The target is a protein-tyrosine phosphatase family protein from Bacteroidales.

Target sequence: MYKPIEYSYQVSRNVFAGEHPLFDIYKSSIKGNIPTLLKFGITVFLDLTQSYEVPEYASFLPSKVQRIPFPIRNCDVPSSIESVIGLFRRLEQLLHEQSHAKLYIHCHGGVGRTGAIVACYYIYFEHLSFDEALDKMRRQYTQSPRSKFMNAPETKRQIEFVRRFAEYNGI

Starting binder: MEEELERAEYEAEARELYEEFAEKYPGDPEAIDIARHKRDAVLQSGDPEEALEQLKKFIERFAKVKEEE

A model of the two together, with the target as the first chain:
Amino acid sequence: MYKPIEYSYQVSRNVFAGEHPLFDIYKSSIKGNIPTLLKFGITVFLDLTQSYEVPEYASFLPSKVQRIPFPIRNCDVPSSIESVIGLFRRLEQLLHEQSHAKLYIHCHGGVGRTGAIVACYYIYFEHLSFDEALDKMRRQYTQSPRSKFMNAPETKRQIEFVRRFAEYNGI
Amino acid sequence: MEEELERAEYEAEARELYEEFAEKYPGDPEAIDIARHKRDAVLQSGDPEEALEQLKKFIERFAKVKEEE
């Protein structure tokens, strides 16, 4: 399976999603999975957690690898559709400018907030409908063992946000 | 109806469910961390009832997976 860590999945050719990089069920290192993610080639981390949820990991990253914060409350949605479009325009520019760029999208567990953003990613970048985007995200999410325990996205609010995002984009 | 009172009730139930879960599965630190995060979501969510439901669903699903192992 082509994915950077156990509790992750491939979103697209150079885009991956999953659990927070500092998770390590055995707590063997304060750096968690950061070394593994870097060895896999992740150069951009999209961090959907709020600052109080988990320790910051940016200090563990090489200077050419960046963390982009886009905080979303747990079990909740982005502040606006426009904010997600702005985020995607920034990501589009980064991925276009850097031929070796690999993006890792995460929240705490890689399920609810991450699933909503990944579904929106498919709508924005792959022009999928609401239903097609959710279906594709859920198929890719099965690569993560987390799918045994939790559905993605997790909440009705998150699913409704994805629907509104699709409507806003004419799909 | 007083939304703060109802939120407090959801929070109390989430705390009790988390404590019972952590006592029942002390050898599963990742599962305990997930349950803790879901308990905390009840405190922080705009919809604490749904957040509590997600905690209950996780606990139920985890128990079924452990039973099958």

None of these binders has been made or tested, so every structure and binding effect here is a prediction.

## Variant 1

We begin with three binder mutations: isoleucine 34 to serine, alanine 41 to glycine and glutamate 50 to tyrosine. The original residues rest against the target's Met150, Asn74, and Thr155 and Lys156, respectively.

The set is predicted to impair binding, so the starting design remains our baseline. No reliable pose emerges; lost hydrophobic contact at position 34 is one possible cause.

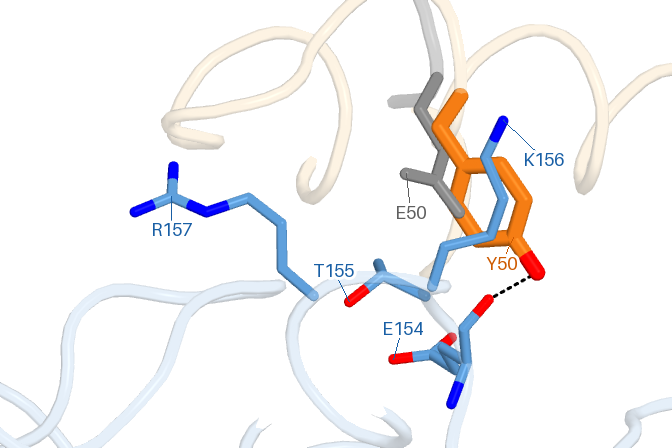
Glutamate 50 to tyrosine near target Thr155 and Lys156, with the old side chain gray, the new one orange and target residues blue. Each close-up shows one of several predicted models, with close polar atoms joined by dashes; only those that persist from model to model count as bonds in the text.

## Variant 2

Next come glutamate 30 to valine, glutamate 50 to tyrosine and arginine 61 to isoleucine. Glu30 forms a salt bridge with target Arg146, while Glu50 and Arg61 hydrogen-bond to the target's Lys156 backbone and Asn151, respectively.

This variant is predicted to bind more weakly, and we leave it. Its placement is uncertain, but three charges disappear together, which may sacrifice useful polar contacts.

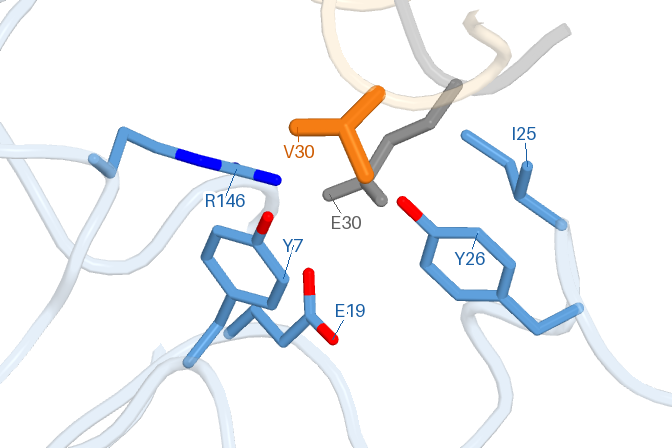
Glutamate 30 to valine, with target Tyr7, Glu19, Ile25 and Arg146.

## Variant 3

Now take isoleucine 34 to valine, histidine 37 to glutamine and lysine 38 to methionine, all in the binder's second helix. Ile34 and Lys38 touch target Met150, Lys38 pairs with target Glu154, and His37 hydrogen-bonds to target Glu53 and Asn74.

Predicted binding weakens, and the baseline stands. There is no dependable structure to inspect, though methionine cannot preserve lysine's salt bridge.

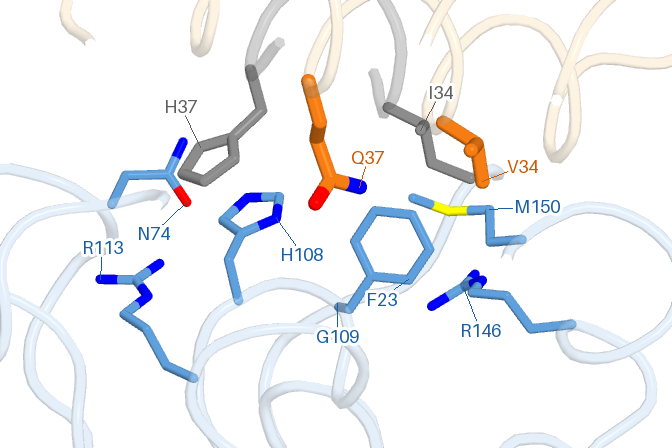
Histidine 37 to glutamine and isoleucine 34 to valine, with target Asn74, His108 and Met150.

## Variant 4

Here we have histidine 37 to phenylalanine, aspartate 47 to serine and glutamate 50 to aspartate. Besides its hydrogen bonds, His37 lies against target Asn74 and His108. Asp47 grazes target Arg157, and Glu50 reaches target Thr155 and Lys156.

Predicted binding is essentially unchanged, so nothing is adopted. Phe37 keeps the packing without the hydrogen bonds, and neither Ser47 nor Asp50 makes lasting contact. The contacts don't explain why these losses cost so little.

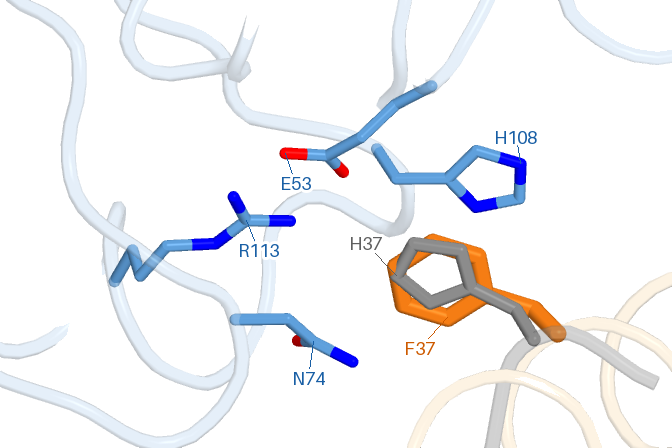
Histidine 37 to phenylalanine, with target Glu53, Asn74 and His108.

## Variant 5

Consider glutamate 30 to aspartate, alanine 41 to glycine and glutamine 44 to glutamate. On the target, Glu30 meets Tyr7, Ile25 and Arg146, Ala41 meets Asn74, and Gln44 hydrogen-bonds to Tyr52 and Arg73.

The variant is predicted to bind about as well as the baseline, which stays. Asp30 retains only target Ile25, Gly41 makes slight contact, and Glu44 holds target Tyr52 but sits near the like-charged target Glu53. A new hydrogen bond from the binder's Gly46 backbone to target Asp76 may offset the losses.

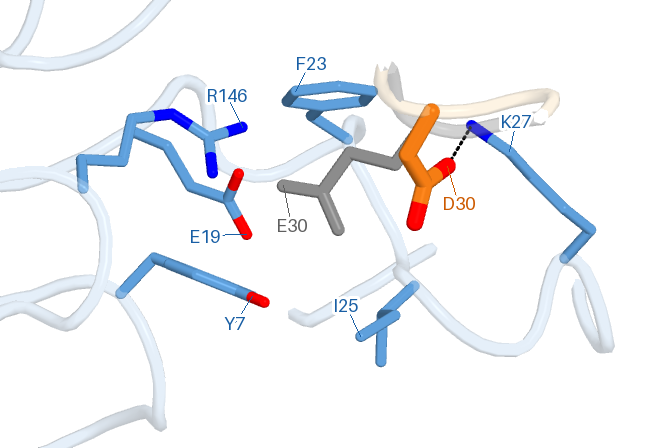
Glutamate 30 to aspartate, with target Tyr7, Ile25 and Arg146.

## Variant 6

This time it is glutamate 30 to aspartate, glutamine 44 to arginine and arginine 61 to phenylalanine. The outgoing residues bond to target Arg146, Tyr52 and Asn151, respectively.

Together they are predicted to impair binding and are dropped. The model settles on no pose. Arg44 might be repelled by target Arg73, and Phe61 lacks arginine's hydrogen-bond donors, but we cannot separate the effects.

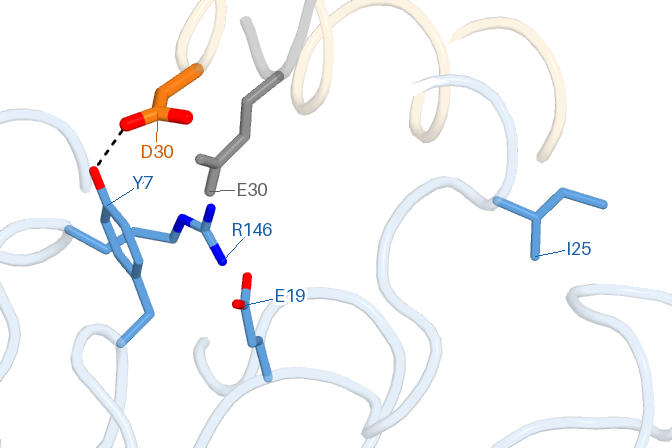
Glutamate 30 to aspartate, with target Tyr7, Glu19, Ile25 and Arg146.

## Variant 7

We turn to aspartate 33 to glutamate, isoleucine 34 to leucine and serine 45 to threonine. Asp33 only brushes target Phe23 and His108, Ile34 touches target Met150, and Ser45 skims the target loop from Arg73 to Cys75.

The combination is predicted to improve binding and becomes the baseline. Glu33, one carbon longer, now packs against both its neighbors and hydrogen-bonds to target His108. Leu34 spans target Phe23, Arg146 and Met150, while Thr45 makes only light contact. Fuller coverage around target Phe23 plausibly helps, even though the binder's Glu30 loses its salt bridge.

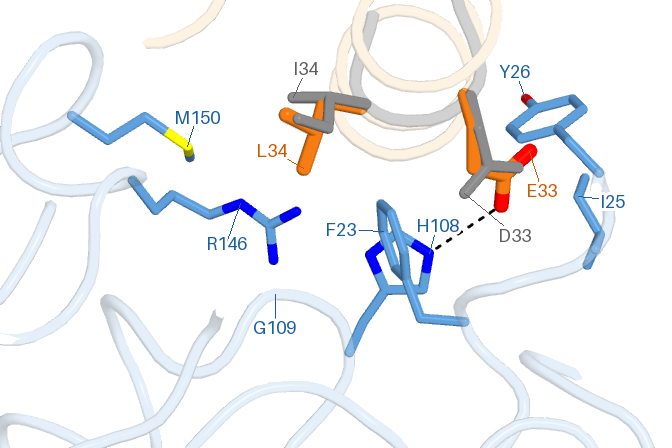
Isoleucine 34 to leucine and aspartate 33 to glutamate, with target Phe23, His108, Arg146 and Met150.

## Variant 8

Now a single mutation, histidine 37 to asparagine. In this baseline, the histidine hydrogen-bonds to target Glu53, Asn74 and His108.

The variant is predicted to bind more tightly, and we keep it. Asn37 preserves the bonds to target Glu53 and Asn74 and still rests against target His108. It adds no contacts, so the gain is not obvious from them; a compact amide may simply fit this polar site better.

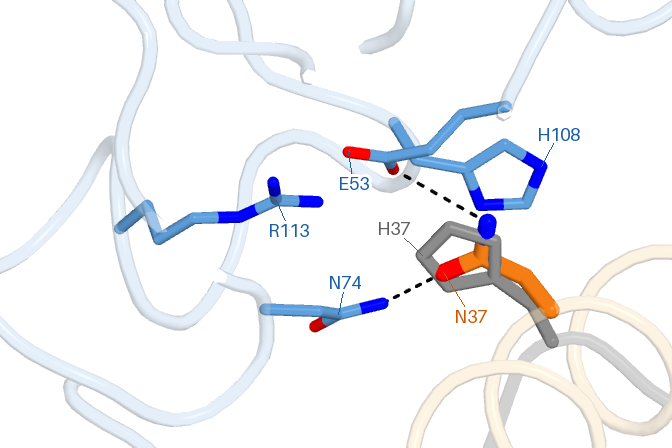
Histidine 37 to asparagine, with target Glu53, Asn74 and His108.

## Variant 9

Take glutamate 9 to leucine, glutamine 44 to glutamate and glutamate 50 to aspartate. Glu9, in the binder's first helix, has no regular target partner. Gln44 now just leans on target Tyr52, and Glu50 on target Thr155.

These mutations are predicted to improve binding, and all three carry forward. Glu44 hydrogen-bonds to target Tyr52 and, through its backbone, target Arg73. Asp50 bonds to the backbone of target Lys156, and Leu9 stays out of contact. Both acids appeared earlier in sets with no predicted gain, so any benefit probably depends on context.

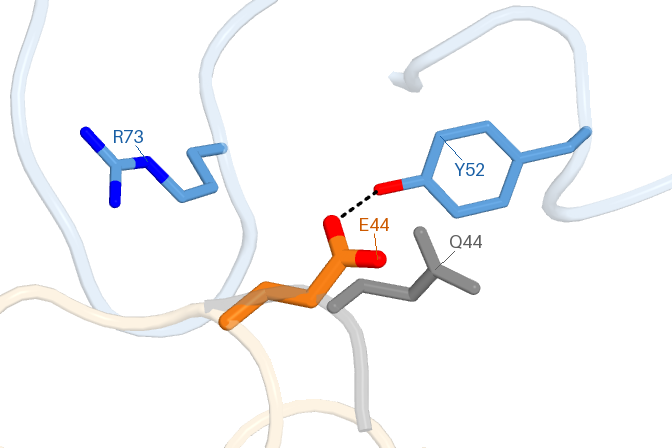
Glutamine 44 to glutamate, with target Tyr52 and Arg73.

## Variant 10

Next are glutamate 33 to serine, threonine 45 to serine and valine 65 to leucine. Glu33 bonds to target His108, Thr45 by now bonds to the backbone of target Cys75, and Val65 touches target Phe149.

Predicted binding falls sharply, so we keep the baseline. Both serines lose those hydrogen bonds, while Leu65 retains its contact. The smaller side chains probably leave two patches poorly covered.

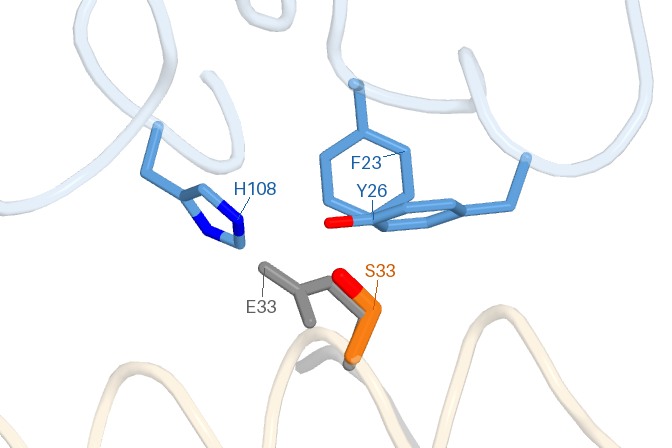
Glutamate 33 to serine, with target Phe23, Tyr26 and His108.

## Variant 11

What about arginine 61 to lysine alone? This arginine, in the binder's third helix, lies against target Phe149 and hydrogen-bonds to target Asn151.

The variant is predicted to bind far more weakly and is set aside. Lysine makes the same contacts, so they don't explain the drop. Perhaps arginine's flat guanidinium group suits the aromatic ring and neighboring amide in a way that charge alone cannot.

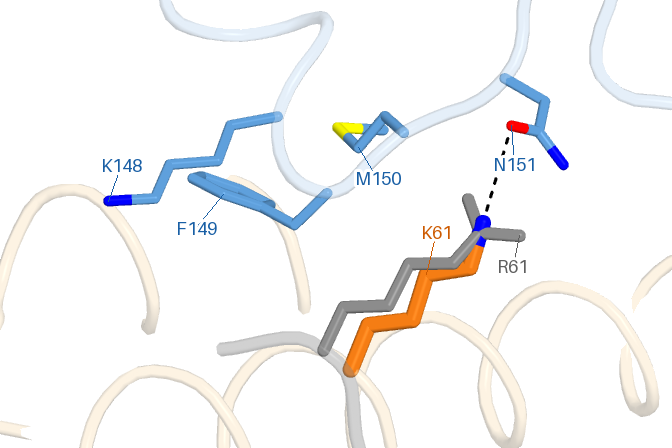
Arginine 61 to lysine, with target Phe149 and Asn151.

## Variant 12

Another single mutation is lysine 38 to leucine. The lysine packs against target Met150 and forms a salt bridge with target Glu154.

Leucine is predicted to impair binding, leaving the baseline in place. It keeps the packing but loses the salt bridge, which suggests that this position needs a charged tip as well as a hydrocarbon stem.

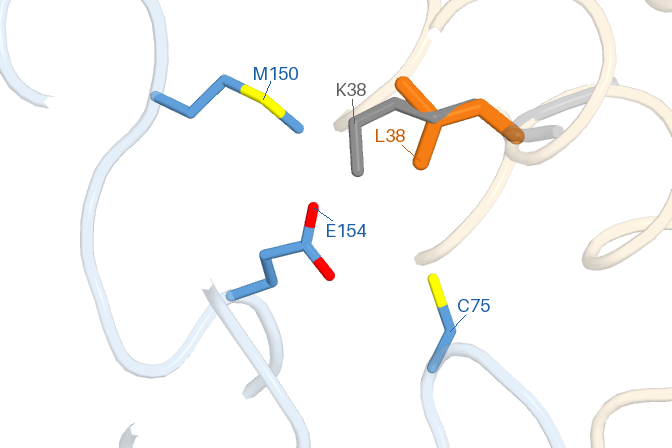
Lysine 38 to leucine, with target Cys75, Met150 and Glu154.

## Variant 13

Here we combine arginine 36 to valine, aspartate 50 to glutamate and arginine 61 to lysine. On the target, Arg36 grazes Glu53 and His108, Asp50 holds Thr155 and Lys156, and Arg61 meets Phe149 and Asn151.

Much weaker binding is predicted, and the set is discarded. Glu50 and Lys61 keep their partners, but Val36 makes no lasting contact and the binder's Thr45 lets go of target Cys75. Given variant 11, Lys61 could account for the drop by itself.

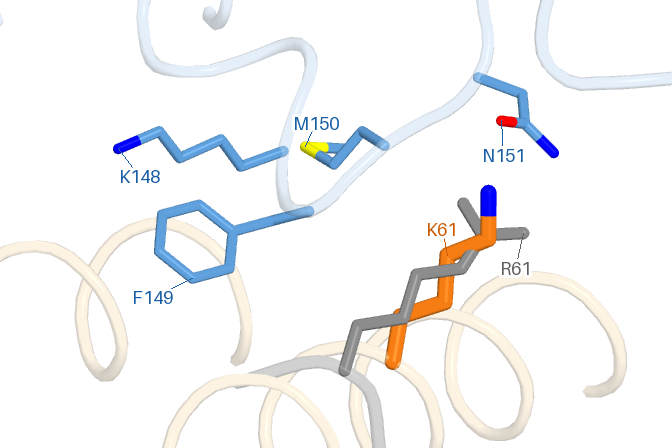
Arginine 61 to lysine, with target Lys148, Phe149, Met150 and Asn151.

## Variant 14

Now we try glutamate 33 to histidine, alanine 51 to valine and glutamine 54 to phenylalanine. Glu33 contacts target Phe23 and His108, Ala51 touches target Cys75, and Gln54 bonds to the backbone of target Glu154.

The prediction hardly moves, and neither does our baseline. His33 reproduces glutamate's contacts, hinting that reach and hydrogen bonding matter more here than charge. Val51 keeps its partner, while Phe54 trades the hydrogen bond for packing against target Met150.

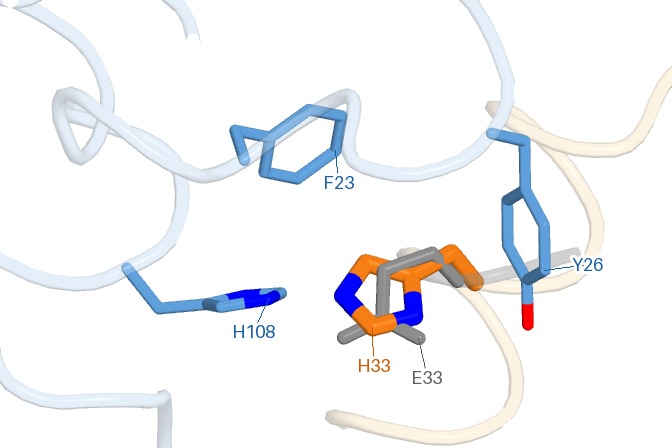
Glutamate 33 to histidine, with target Phe23, Tyr26 and His108.

## Variant 15

Consider proline 29 to alanine, phenylalanine 58 to tyrosine and valine 65 to alanine. Pro29 rests on target Tyr26, Phe58 on target Phe149 and Met150, and Val65 on target Phe149.

This set is predicted to impair binding severely, and we pass over it. No trustworthy pose results. Adding a hydroxyl and trimming a valine could both disturb the hydrophobic cluster around target Phe149.

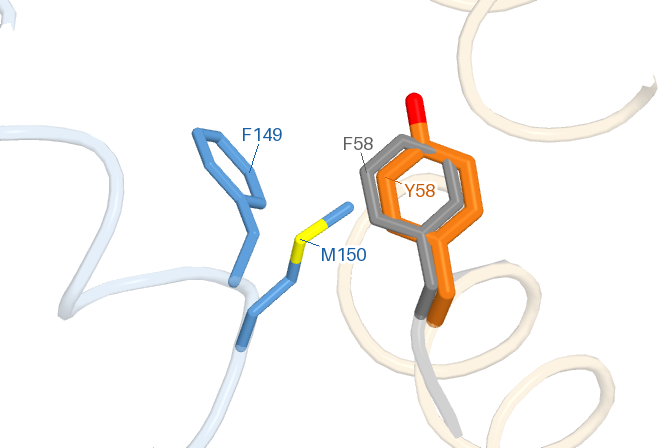
Phenylalanine 58 to tyrosine, with target Phe149 and Met150.

## Variant 16

Next we have glutamate 33 to asparagine, asparagine 37 to serine and alanine 41 to glutamine. Glu33 bonds to target His108, Asn37 bonds to target Asn74, and Ala41 sits against target Asn74 and Cys75.

The variant is predicted to bind much more weakly, so the baseline holds. With the pose unresolved, we can only infer that the shorter side chains miss their partners, or that Gln41 crowds the target loop.

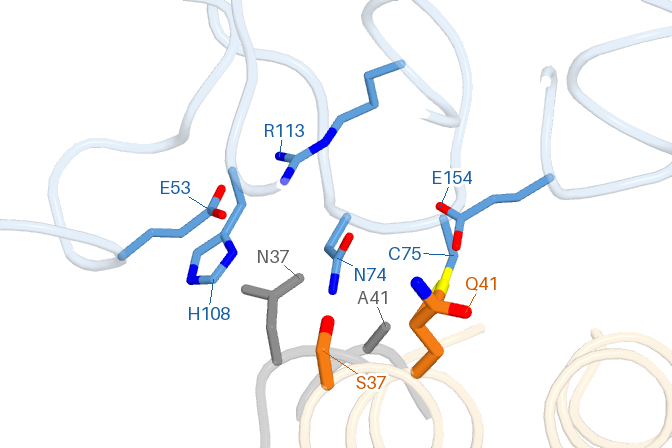
Asparagine 37 to serine and alanine 41 to glutamine, with target Asn74, Cys75 and His108.

## Variant 17

Take glutamate 30 to aspartate, alanine 41 to glycine and glycine 46 to aspartate. Glu30 now touches target Phe23 and pairs with target Lys27. Ala41 contacts target Asn74 and Cys75, and the Gly46 backbone bonds to target Asp76.

Tighter binding is predicted, and this becomes the baseline. Asp30 keeps its partners, while Gly41 makes only slight contact. Asp46, in the binder's loop, forms salt bridges with target Arg73 and Arg157. These likely outweigh repulsion from target Asp76, although Asp46 is never tried alone.

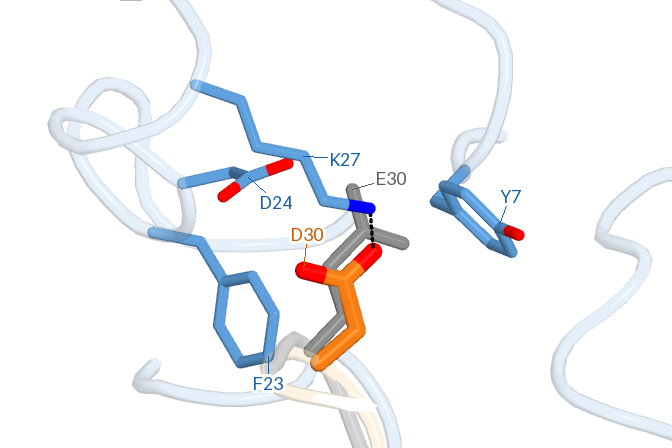
Glutamate 30 to aspartate, with target Phe23, Asp24 and Lys27.

## Variant 18

Now we look at threonine 45 to serine by itself. The threonine packs against target Cys75 and Asp76, and hydrogen-bonds to Asp76 and the Cys75 backbone.

Removing its methyl group is predicted to impair binding greatly, so threonine stays. Ser45 retains only the packing against target Cys75, and the binder's Glu44 and Asp46 each lose a contact too. The methyl probably orients the hydroxyl and steadies the loop.

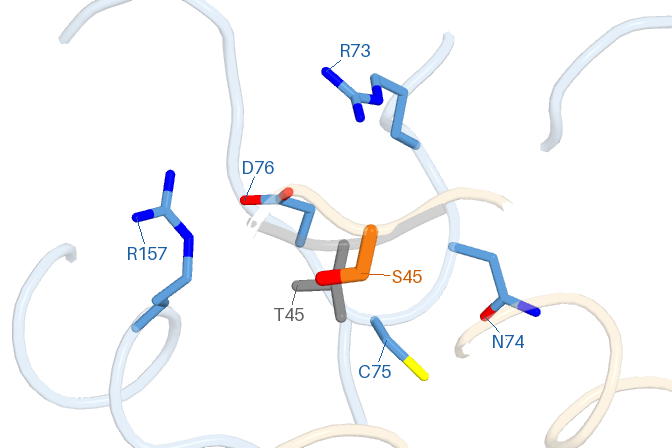
Threonine 45 to serine, with target Arg73, Cys75, Asp76 and Arg157.

## What the predictions favor

The best design is variant 17, which is predicted to bind far more tightly than the start, with a confidently modelled interface. It carries the mutations from variants 7, 8, 9 and 17.

Final binder: MEEELERALYEAEARELYEEFAEKYPGDPDAIELARNKRDGVLETDDPEDALEQLKKFIERFAKVKEEE

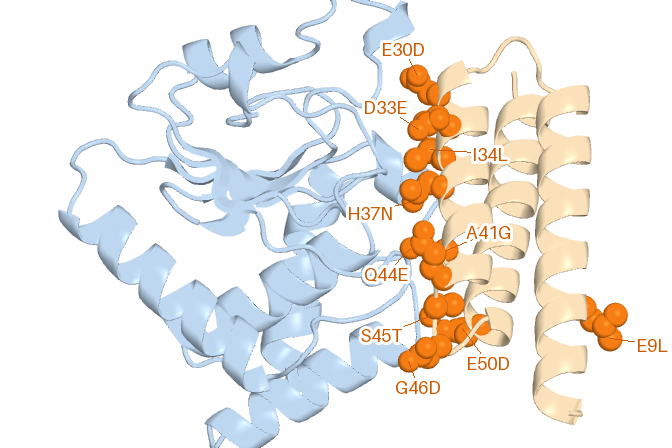
The whole final complex, with the target pale blue, the binder pale orange and side chains that differ from the start as orange spheres.

Along the binder's second helix, the predictions favor a long hydrogen-bonding residue at 33 for target His108, leucine at 34 between target Phe23 and Met150, asparagine at 37 for target Asn74, and lysine at 38 for target Glu154. Position 41 seems best kept small.

Around the binder's loop, they favor Glu44, Thr45 and Asp46 against target Tyr52, Arg73 to Asp76, and Arg157. In its third helix, Asp50 holds the backbone of target Lys156, while Phe58, Phe62, Val65 and Arg61 gather around target Phe149. Many of these preferences rest on grouped mutations.

The clearest things to avoid come from single mutations: leucine at 38, serine at 45 and lysine at 61. For this target, even a conservative substitution can carry a large predicted cost.